# Mutating a nanobody against a carrier domain-containing protein

The starting design was a nanobody (VHH) of 123 residues, set against a largely helical face of a carrier domain-containing protein from Actinomycetes. All structures and effects described here came from a prediction model, and real binding may differ.

Target sequence: MNERVSEPVSLRVSAEQAEADIADVLFAEVADLDGQADLRDQGMDSVRVMELVERWRSAGVENLDYPALAEDQRLTRWLAVLAELQSPTDGADVPTG

Starting nanobody: QVQLQESGGGLVQAGSSLRLACAATGSIFNIEVMGWYRQAPGKQRGMVAIIAANGKTAYADSVKGRFTISRDNAKNTVYLQMNSLKPEDTATYYCHAHEDYKVGGTWRYGNYWGQGTQVTVSS

Predicted structure:
């Protein structure tokens, strides 16, 4: 009974990293992001969305595409999209949408 | 409200080229991004290339250096020049357009898809 093995949860892009990346492309701090407001009202545009898609695909979220982010451009929705795309199929509490 | 019409698919030999085109028509407000996506049987849809209205592009790693996306904003048309085709490029290719615009202080989003055009690359 010597298994203190923490089962690794391999998020290629964690919520914390995603928030940092979003703040970075907006030239903002994470603390300044409003999770409930549309990111377009916070300076997001199509070029910055495309940059995030490239970054996150390069980081290992290979199934991410532009339409997945473009449909609903709120921070909380983008975190859910990333979690779903990186989730194992069972036990995930990932919003559908 | 927006319709996308794709053309240019076909059956070609490995190493060949094809050019896809996709024209957006209908009630267009502001198409910000257009792009190409592909799906092979038994696989999930994957991004191929996207282009913003200002000409900024992004490509999947598997097609970089072989495929070129371009866009004619006056015609609301996107093109995909596919060179050095490989059997792995065999798929149905779908055009996508995203528009966004603000109405009464609220952002509205349209995401439109074409019906797909088949590209088959034989070895």
């Amino acid at each position: 009974m010597n298994e203190r093995v923490s089962e690794p949860v391999s998020l290629r892009v964690s919520a914390e990293q995603a928030e940092a990346d979003i703040a970075d492309v907006l030239f903002a701090e994470v603390a300044d992001l409003d999770g409930q407001a549309d990111l377009r009202d916070q300076g997001m545009d199509s070029v910055r969305v495309m940059e995030l898609v490239e970054r996150w695909r390069s980081a290992g979220v290979e199934n991410l595409d532009y339409p997945a982010l473009a449909e609903d451009q709120r921070l909380t929705r983008w975190l859910a999209v990333l979690a779903e795309l990186q989730s194992p199929t069972d036990g995930a509490d990932v919003p559908t949408g | 409200q927006v319709q996308l019409q794709e053309s240019g698919g076909g059956l070609v030999q490995a190493g060949s080229s094809l050019r896809l085109a996709c024209a957006a028509t209908g009630s267009i407000f502001n198409i910000e991004v257009m792009g190409w996506y592909r799906q092979a049987p038994g696989k999930q849809r994957g991004m191929v290339a996207i282009i913003a209205a200002n000409g900024k592009t992004a490509y999947a790693d598997s097609v970089k250096g072989r495929f070129t996306i371009s866009r004619d904003n006056a015609k609301n048309t996107v093109y995909l020049q596919m060179n050095s085709l490989k059997p792995e490029d065999t798929a149905t290719y779908y055009c996508h357009a995203h528009e966004d615009y603000k109405v009464g202080g609220t952002w509205r989003y349209g995401n439109y898809w074409g019906q797909g055009t088949q590209v088959t690359v034989s070895s």

Numbering runs sequentially along each chain and follows no antibody scheme.

The nanobody used all three CDR loops and part of its framework. In CDR1, Glu32 hydrogen-bonded to target Ser46, and Val33 rested on target Tyr66. CDR2 lay along a target helix, with Ile50, Lys56 and Ala58 covering the target's Val47, Met50 and Glu54. In CDR3, His98 met target Tyr66 and Ala70, while Asp100 and Lys102 formed salt bridges with target Arg40 and Asp41, respectively. Framework residues lay against the target's Arg57, Asn63, Asp65 and Pro67.

Each trial mutated the running best, initially this design, and was compared with it.

## Trial 1: Y59S+W107R

Y59S+W107R left the ranking about the same, so the starting design stayed. CDR2 position 59 had no steady target contact before or after. In CDR3, Trp107 had lain against target Asp38 and Arg40 and hydrogen-bonded to target Asp41. Arginine made a salt bridge with that Asp41 but put positive charge beside target Arg40, so attraction and repulsion may have cancelled.

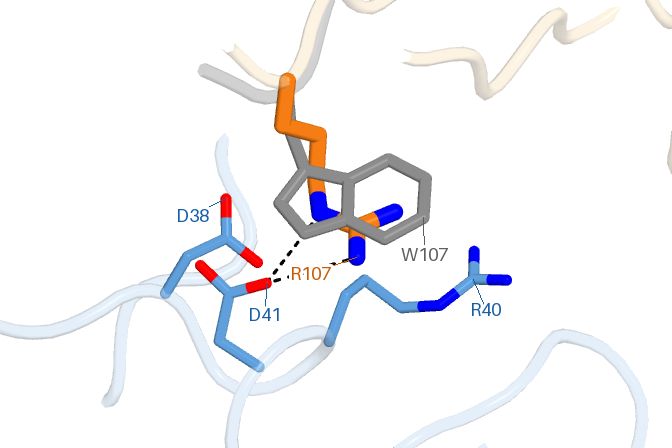
W107R near target Asp38, Arg40 and Asp41, with the old side chain gray, the new one orange and target residues blue. These views use one predicted model apiece and draw its polar contacts as dashes; the text counts only contacts that most of the models share.

## Trial 2: A52Y+K102N

A52Y+K102N brought a large predicted loss. Ala52 in CDR2 had only grazed target Ser46, Val47 and Met50, and Lys102 had paired with target Asp41. The mutant could not be placed confidently on the target. Crowding by tyrosine or removal of the lysine's charge could each have been responsible.

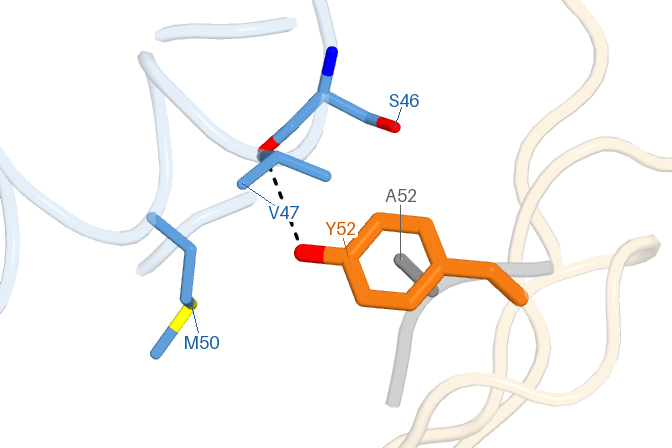
A52Y beside target Ser46, Val47 and Met50.

## Trial 3: I50L+A52L

The I50L+A52L design ranked worse. Leu50 kept isoleucine's contacts with target Met50 and Tyr66, and Leu52 pressed against target Ser46, Val47 and Met50. However, the nanobody's Lys56 came away from target Val47. Filling the space at position 52 may have displaced a neighbour, though the new shape at 50 could also have mattered.

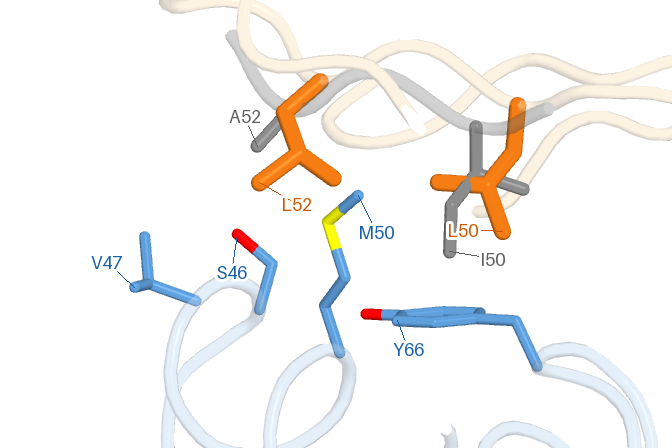
I50L and A52L with target Ser46, Val47, Met50 and Tyr66.

## Trial 4: A58P+Y109L

A58P+Y109L made no appreciable predicted difference and was not kept. Pro58 lost alanine's contact with target Glu54, and Leu109 in CDR3 gave up tyrosine's hydrogen bond to target Asp38 and contact with target Gln73. Among other shifts, the nanobody's His98 gained a hydrogen bond to target Tyr66 and its Asn111 reached target Glu71, which may have compensated.

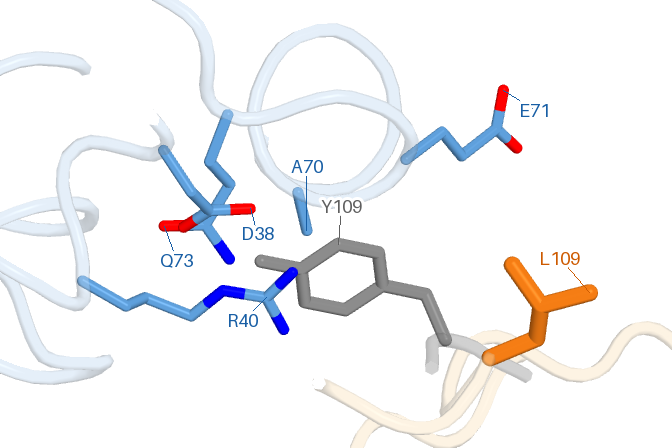
Y109L with target Asp38, Arg40, Ala70, Glu71 and Gln73.

## Trial 5: H98F+R108V

H98F+R108V gave a better predicted binder, which became the running best. Phe98 kept histidine's contacts with target Tyr66 and Ala70 and extended to target Glu71, although framework Tyr37 and Trp113 slipped off target Pro67. CDR3 position 108 had no steady contact either way. A nonpolar ring plausibly suited the tyrosine and alanine surface better than a polar one, but the two mutations were not tested apart.

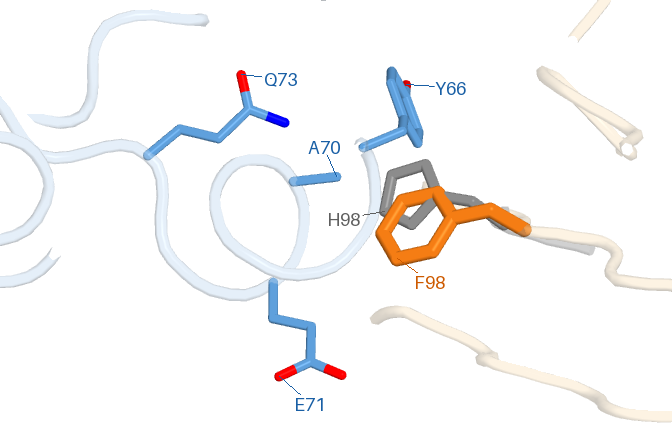
H98F among target Tyr66, Ala70, Glu71 and Gln73.

## Trial 6: I51L+Y59L

I51L+Y59L was expected to hurt badly. In the running best, these CDR2 residues only brushed the target, Ile51 at Met50 and Tyr59 at Glu54, and neither leucine held a steady contact. Elsewhere, framework Met47 left target Arg57, and Phe98 left target Glu71. These distant changes suggested that the mutations had altered how the loop was supported.

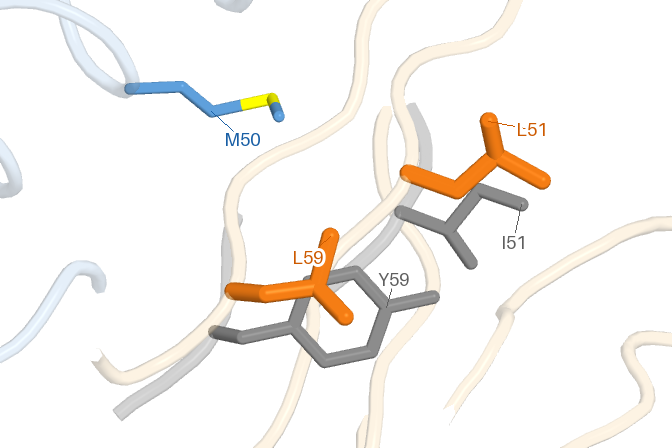
I51L and Y59L, shown with target Met50.

## Trial 7: A52K+F98Y

With A52K+F98Y, the design ranked far worse. Ala52 had by now settled against target Met50, and Phe98 covered target Tyr66, Ala70 and Glu71. No reliable arrangement emerged for the mutant. Lysine may have been too long for its site, or tyrosine's hydroxyl may have been hard to accommodate.

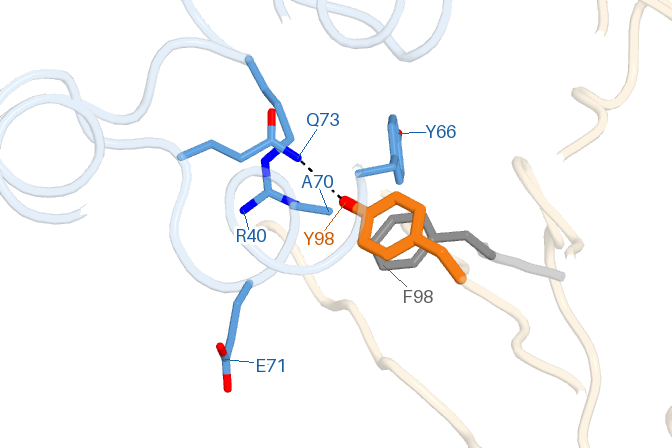
F98Y with target Arg40, Tyr66, Ala70, Glu71 and Gln73.

## Trial 8: F98I+D100Y

F98I+D100Y produced a much poorer predicted binder. Ile98 touched target Tyr66, Pro67 and Ala70 but no longer target Glu71. Tyr100 hydrogen-bonded to target Asp38 and lay against target Arg40 and Gln73, at the cost of aspartate's salt bridge. The nanobody's Glu32 switched from target Ser46 to target Arg40. The new contacts apparently could not replace the ring at 98, the charge at 100, or both.

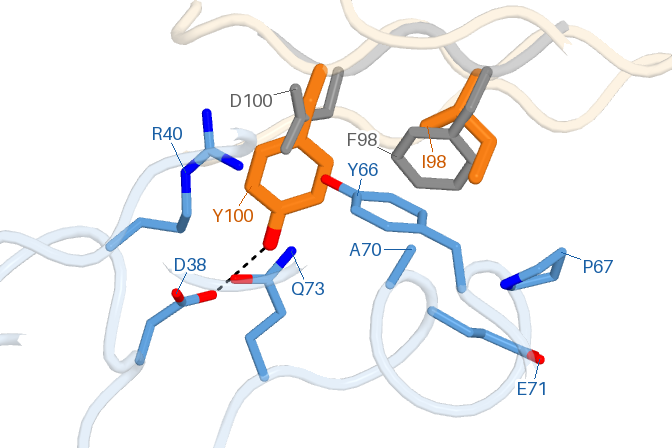
F98I and D100Y with target Asp38, Arg40, Tyr66, Pro67, Ala70, Glu71 and Gln73.

## Trial 9: K56Y+K102R

K56Y+K102R ranked about level with the running best, which stayed. Tyr56 preserved lysine's contacts with target Val47 and Met50, reached target Glu51 and hydrogen-bonded to target Glu54. Arg102 maintained the salt bridge with target Asp41. Both replacements seemed able to do the old jobs, and the added contacts brought no evident net benefit.

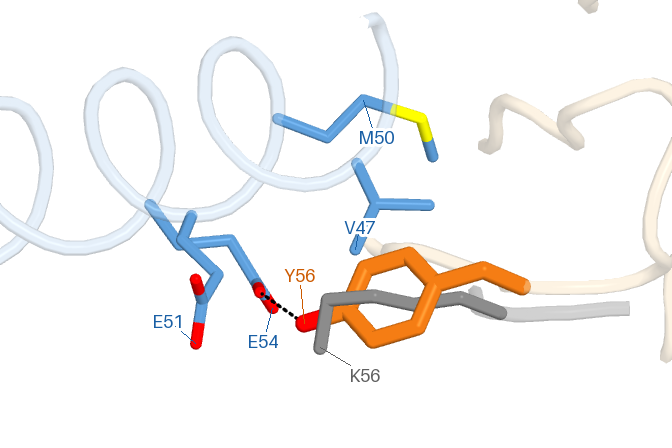
K56Y against target Val47, Met50, Glu51 and Glu54.

## Trial 10: E32D+I51F

A large predicted loss followed E32D+I51F. Asp32 retained glutamate's hydrogen bond to target Ser46, while Phe51 lost isoleucine's light touch on target Met50. The framework regained target Pro67 but left target Arg57, and both Phe98 and Tyr109 came off target Glu71. A bulky ring at 51 may have distorted CDR2 and shifted the whole fit.

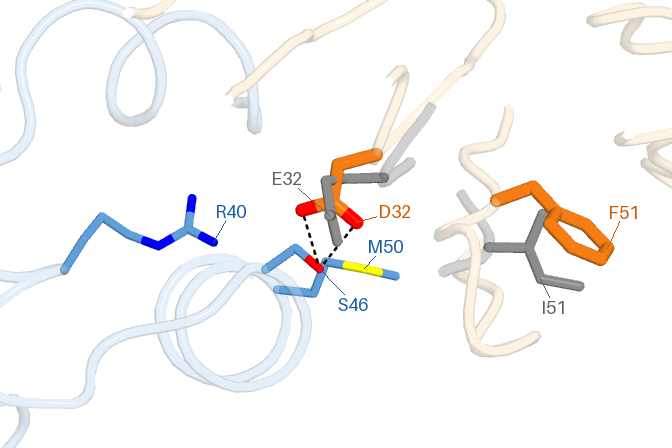
E32D and I51F with target Arg40, Ser46 and Met50.

## Trial 11: A58W+D100Q

A58W+D100Q was expected to hurt. Where alanine had met only target Glu54, Trp58 also spread over target Val47 and Met50, and the nanobody's Lys56 lost its hold on that methionine. Gln100 replaced the salt bridge with hydrogen bonds to target Arg40 and Gln73. Either competition within CDR2 or the missing negative charge could have explained the loss.

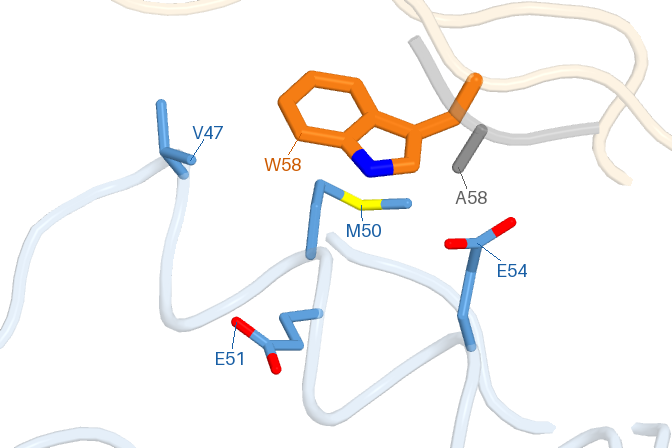
A58W over target Val47, Met50, Glu51 and Glu54.

## Trial 12: K56M+W107E

K56M+W107E fell far down the ranking. Lys56 had covered target Val47 and Met50, and Trp107 had sat by target Asp38, Arg40 and Asp41. The mutant's position on the target was uncertain. Glutamate near those aspartates may have been repelled, a problem arginine at 107 would not have had, although the methionine could also have contributed.

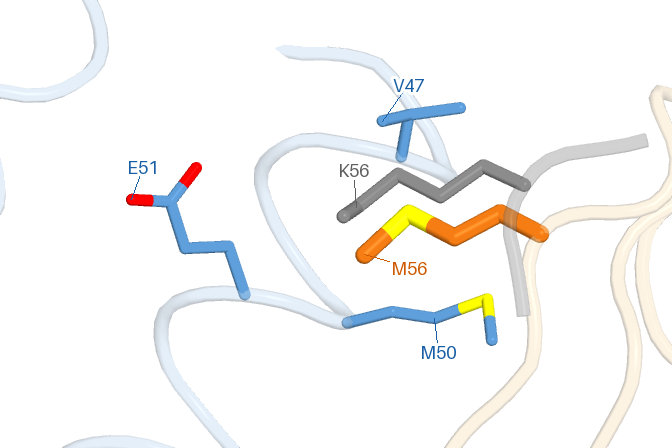
K56M near target Val47, Met50 and Glu51.

## Trial 13: N54H+T57I

The N54H+T57I design was a poorer predicted binder. Both positions lay at the margin of the CDR2 contact. His54 skimmed target Val47, as asparagine had, and also target Ser46, while Ile57 grazed target Met50 just as threonine had. Phe98 lost target Glu71, but the contacts at the mutated sites did not explain the result.

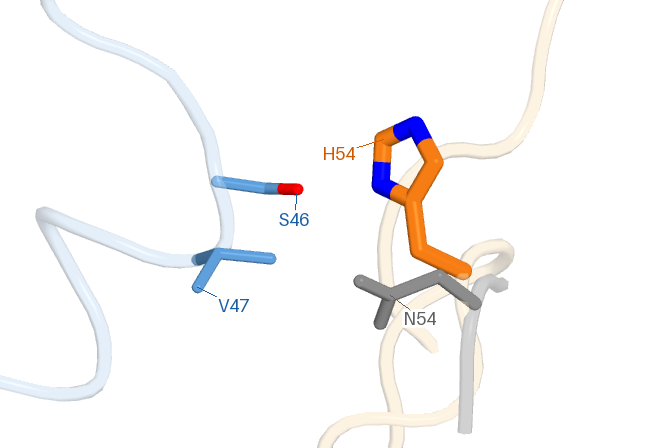
N54H beside target Ser46 and Val47.

## Trial 14: I50L+N54W

I50L+N54W ranked much worse. Leu50 again kept target Met50 and Tyr66, whereas Trp54 lost even asparagine's slight contact with target Val47. The nanobody's Met47, Lys56 and Phe98 parted from target Arg57, Met50 and Glu71, respectively. Reshaping CDR2 appeared to have loosened the wider interface.

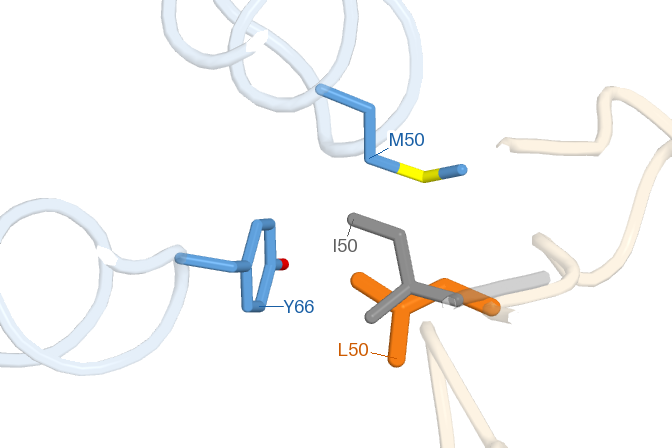
I50L against target Met50 and Tyr66.

## Trial 15: V33W+F98N

For V33W+F98N, the predicted loss was large. Val33 and Phe98 had both leaned on target Tyr66, and without them the model found no convincing placement. Tryptophan may have overfilled one side of this site, while the small, polar asparagine would have offered little nonpolar surface on the other.

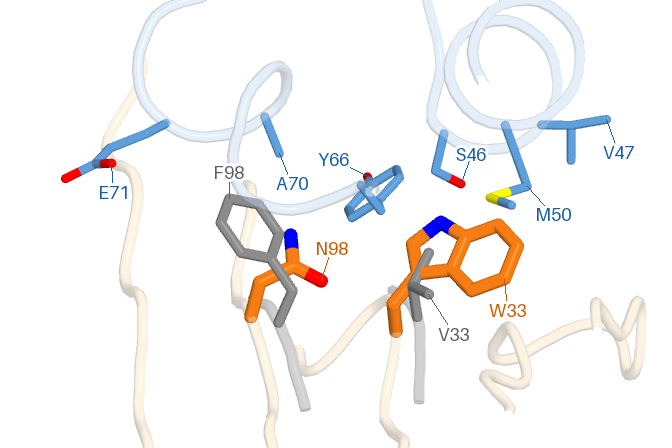
V33W and F98N with target Ser46, Val47, Met50, Tyr66, Ala70 and Glu71.

## Trial 16: V33T+Y59V

V33T+Y59V was expected to hurt considerably. Thr33 still touched target Tyr66, Val59 lost tyrosine's faint contact with target Glu54, and Phe98 left target Glu71. Threonine resembles valine in shape but carries a hydroxyl, which may have suited the aromatic neighbour poorly. Serine at 59 had seemed tolerable in the starting design, though that did not clear valine here.

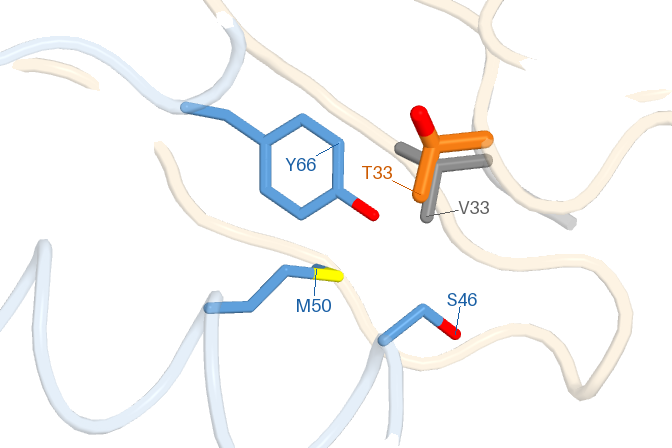
V33T near target Ser46, Met50 and Tyr66.

## Trial 17: I51F+T57I

I51F+T57I gave a far poorer predicted binder. Phe51 again lost the touch on target Met50, which Ile57 still grazed. Glu32 lost its hydrogen bond to target Ser46, and Phe98 left target Glu71. Every design that replaced Ile51 had fared very badly, suggesting a structural role, although each carried a second mutation.

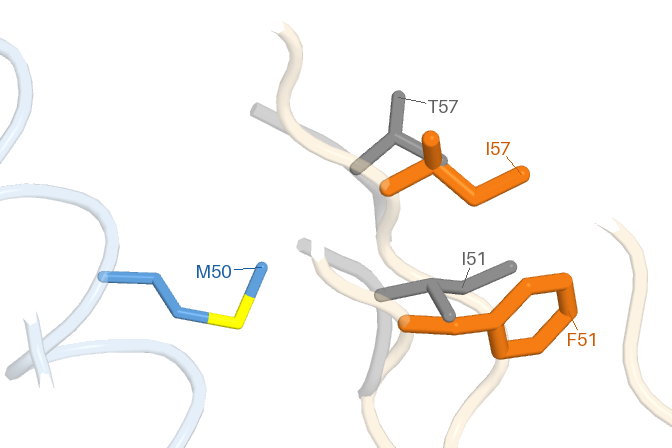
I51F and T57I, shown with target Met50.

## Trial 18: E32D+A58L

E32D+A58L brought a predicted gain and became the running best. Asp32 preserved the hydrogen bond to target Ser46. Leu58 kept alanine's contact with target Glu54 and added target Val53, while framework Tyr37 returned to target Pro67. Leucine plausibly reached more nonpolar surface without intruding on Lys56 as tryptophan seemed to, though its share of the gain was not isolated. The result also pointed to I51F as the likelier problem in trial 10.

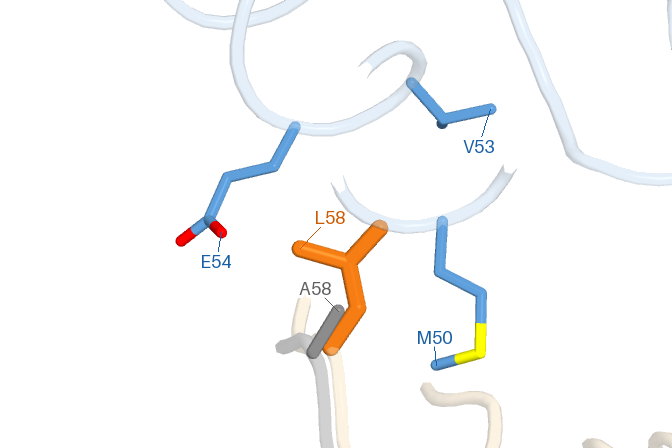
A58L with target Met50, Val53 and Glu54.

## Trial 19: Y101R+N111S

Y101R+N111S was expected to help and was carried forward. CDR3 position 101 made no steady contact as either residue. Ser111 kept asparagine's hydrogen bond to target Glu71 and also nestled against that residue. The shorter side chain may have allowed a closer fit, and arginine may have complemented this acidic target from a distance.

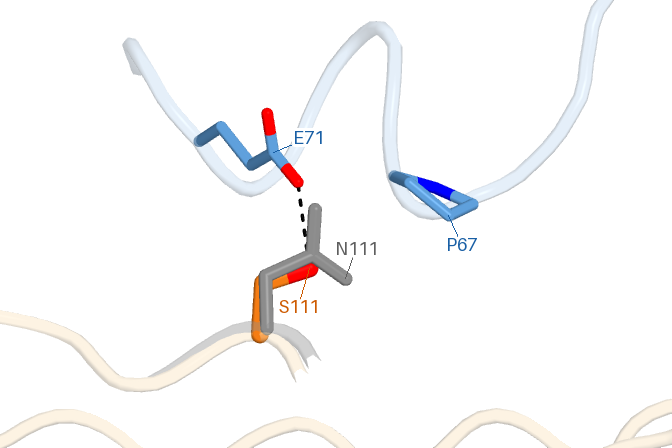
N111S near target Pro67 and Glu71.

## What this target wants from a binder

The best design overall carried E32D+A58L+H98F+Y101R+R108V+N111S. It ranked far better than the start, and its interface was predicted with confidence.

Final nanobody: QVQLQESGGGLVQAGSSLRLACAATGSIFNIDVMGWYRQAPGKQRGMVAIIAANGKTLYADSVKGRFTISRDNAKNTVYLQMNSLKPEDTATYYCHAFEDRKVGGTWVYGSYWGQGTQVTVSS

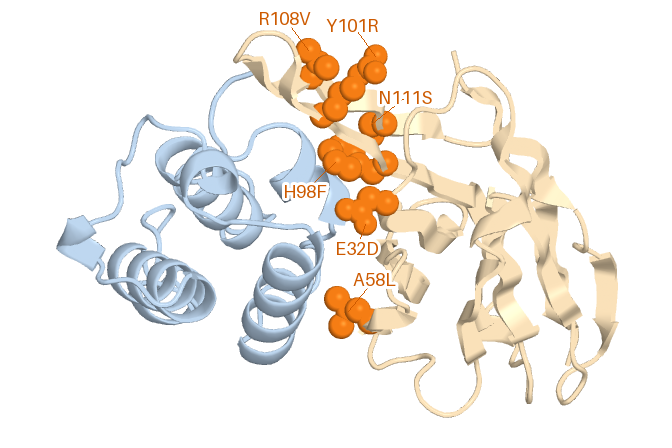
The final complex, with the target pale blue, the nanobody pale orange and side chains that differ from the start as orange spheres.

Because mutations came in pairs, preferences at single positions remained inferences. At the centre, the predictions favored nonpolar side chains around target Tyr66, Met50 and Ala70, supplied by the nanobody's Val33, Ile50 and Phe98. Framework Tyr37 and Trp113, with CDR3 His96, covered target Pro67. Along the target helix, they favored a medium-sized nonpolar residue at 58 for target Val53 and Glu54, and lysine or tyrosine at 56 over target Val47 and Met50.

Around the edge, they favored matched charges and short hydrogen-bonding groups: aspartate at 100 for target Arg40, lysine or arginine at 102 for target Asp41, aspartate at 32 for target Ser46, and serine at 111 for target Glu71.

The predictions disfavored designs that enlarged Ala52 or Asn54, replaced Val33, Ile50, Ile51 or Phe98, removed the charge at 100 or 102, or put an acid at 107. Extra contacts alone were a poor guide, and the favored side chains extended the interface while leaving the Tyr66 site and both of these salt bridges intact.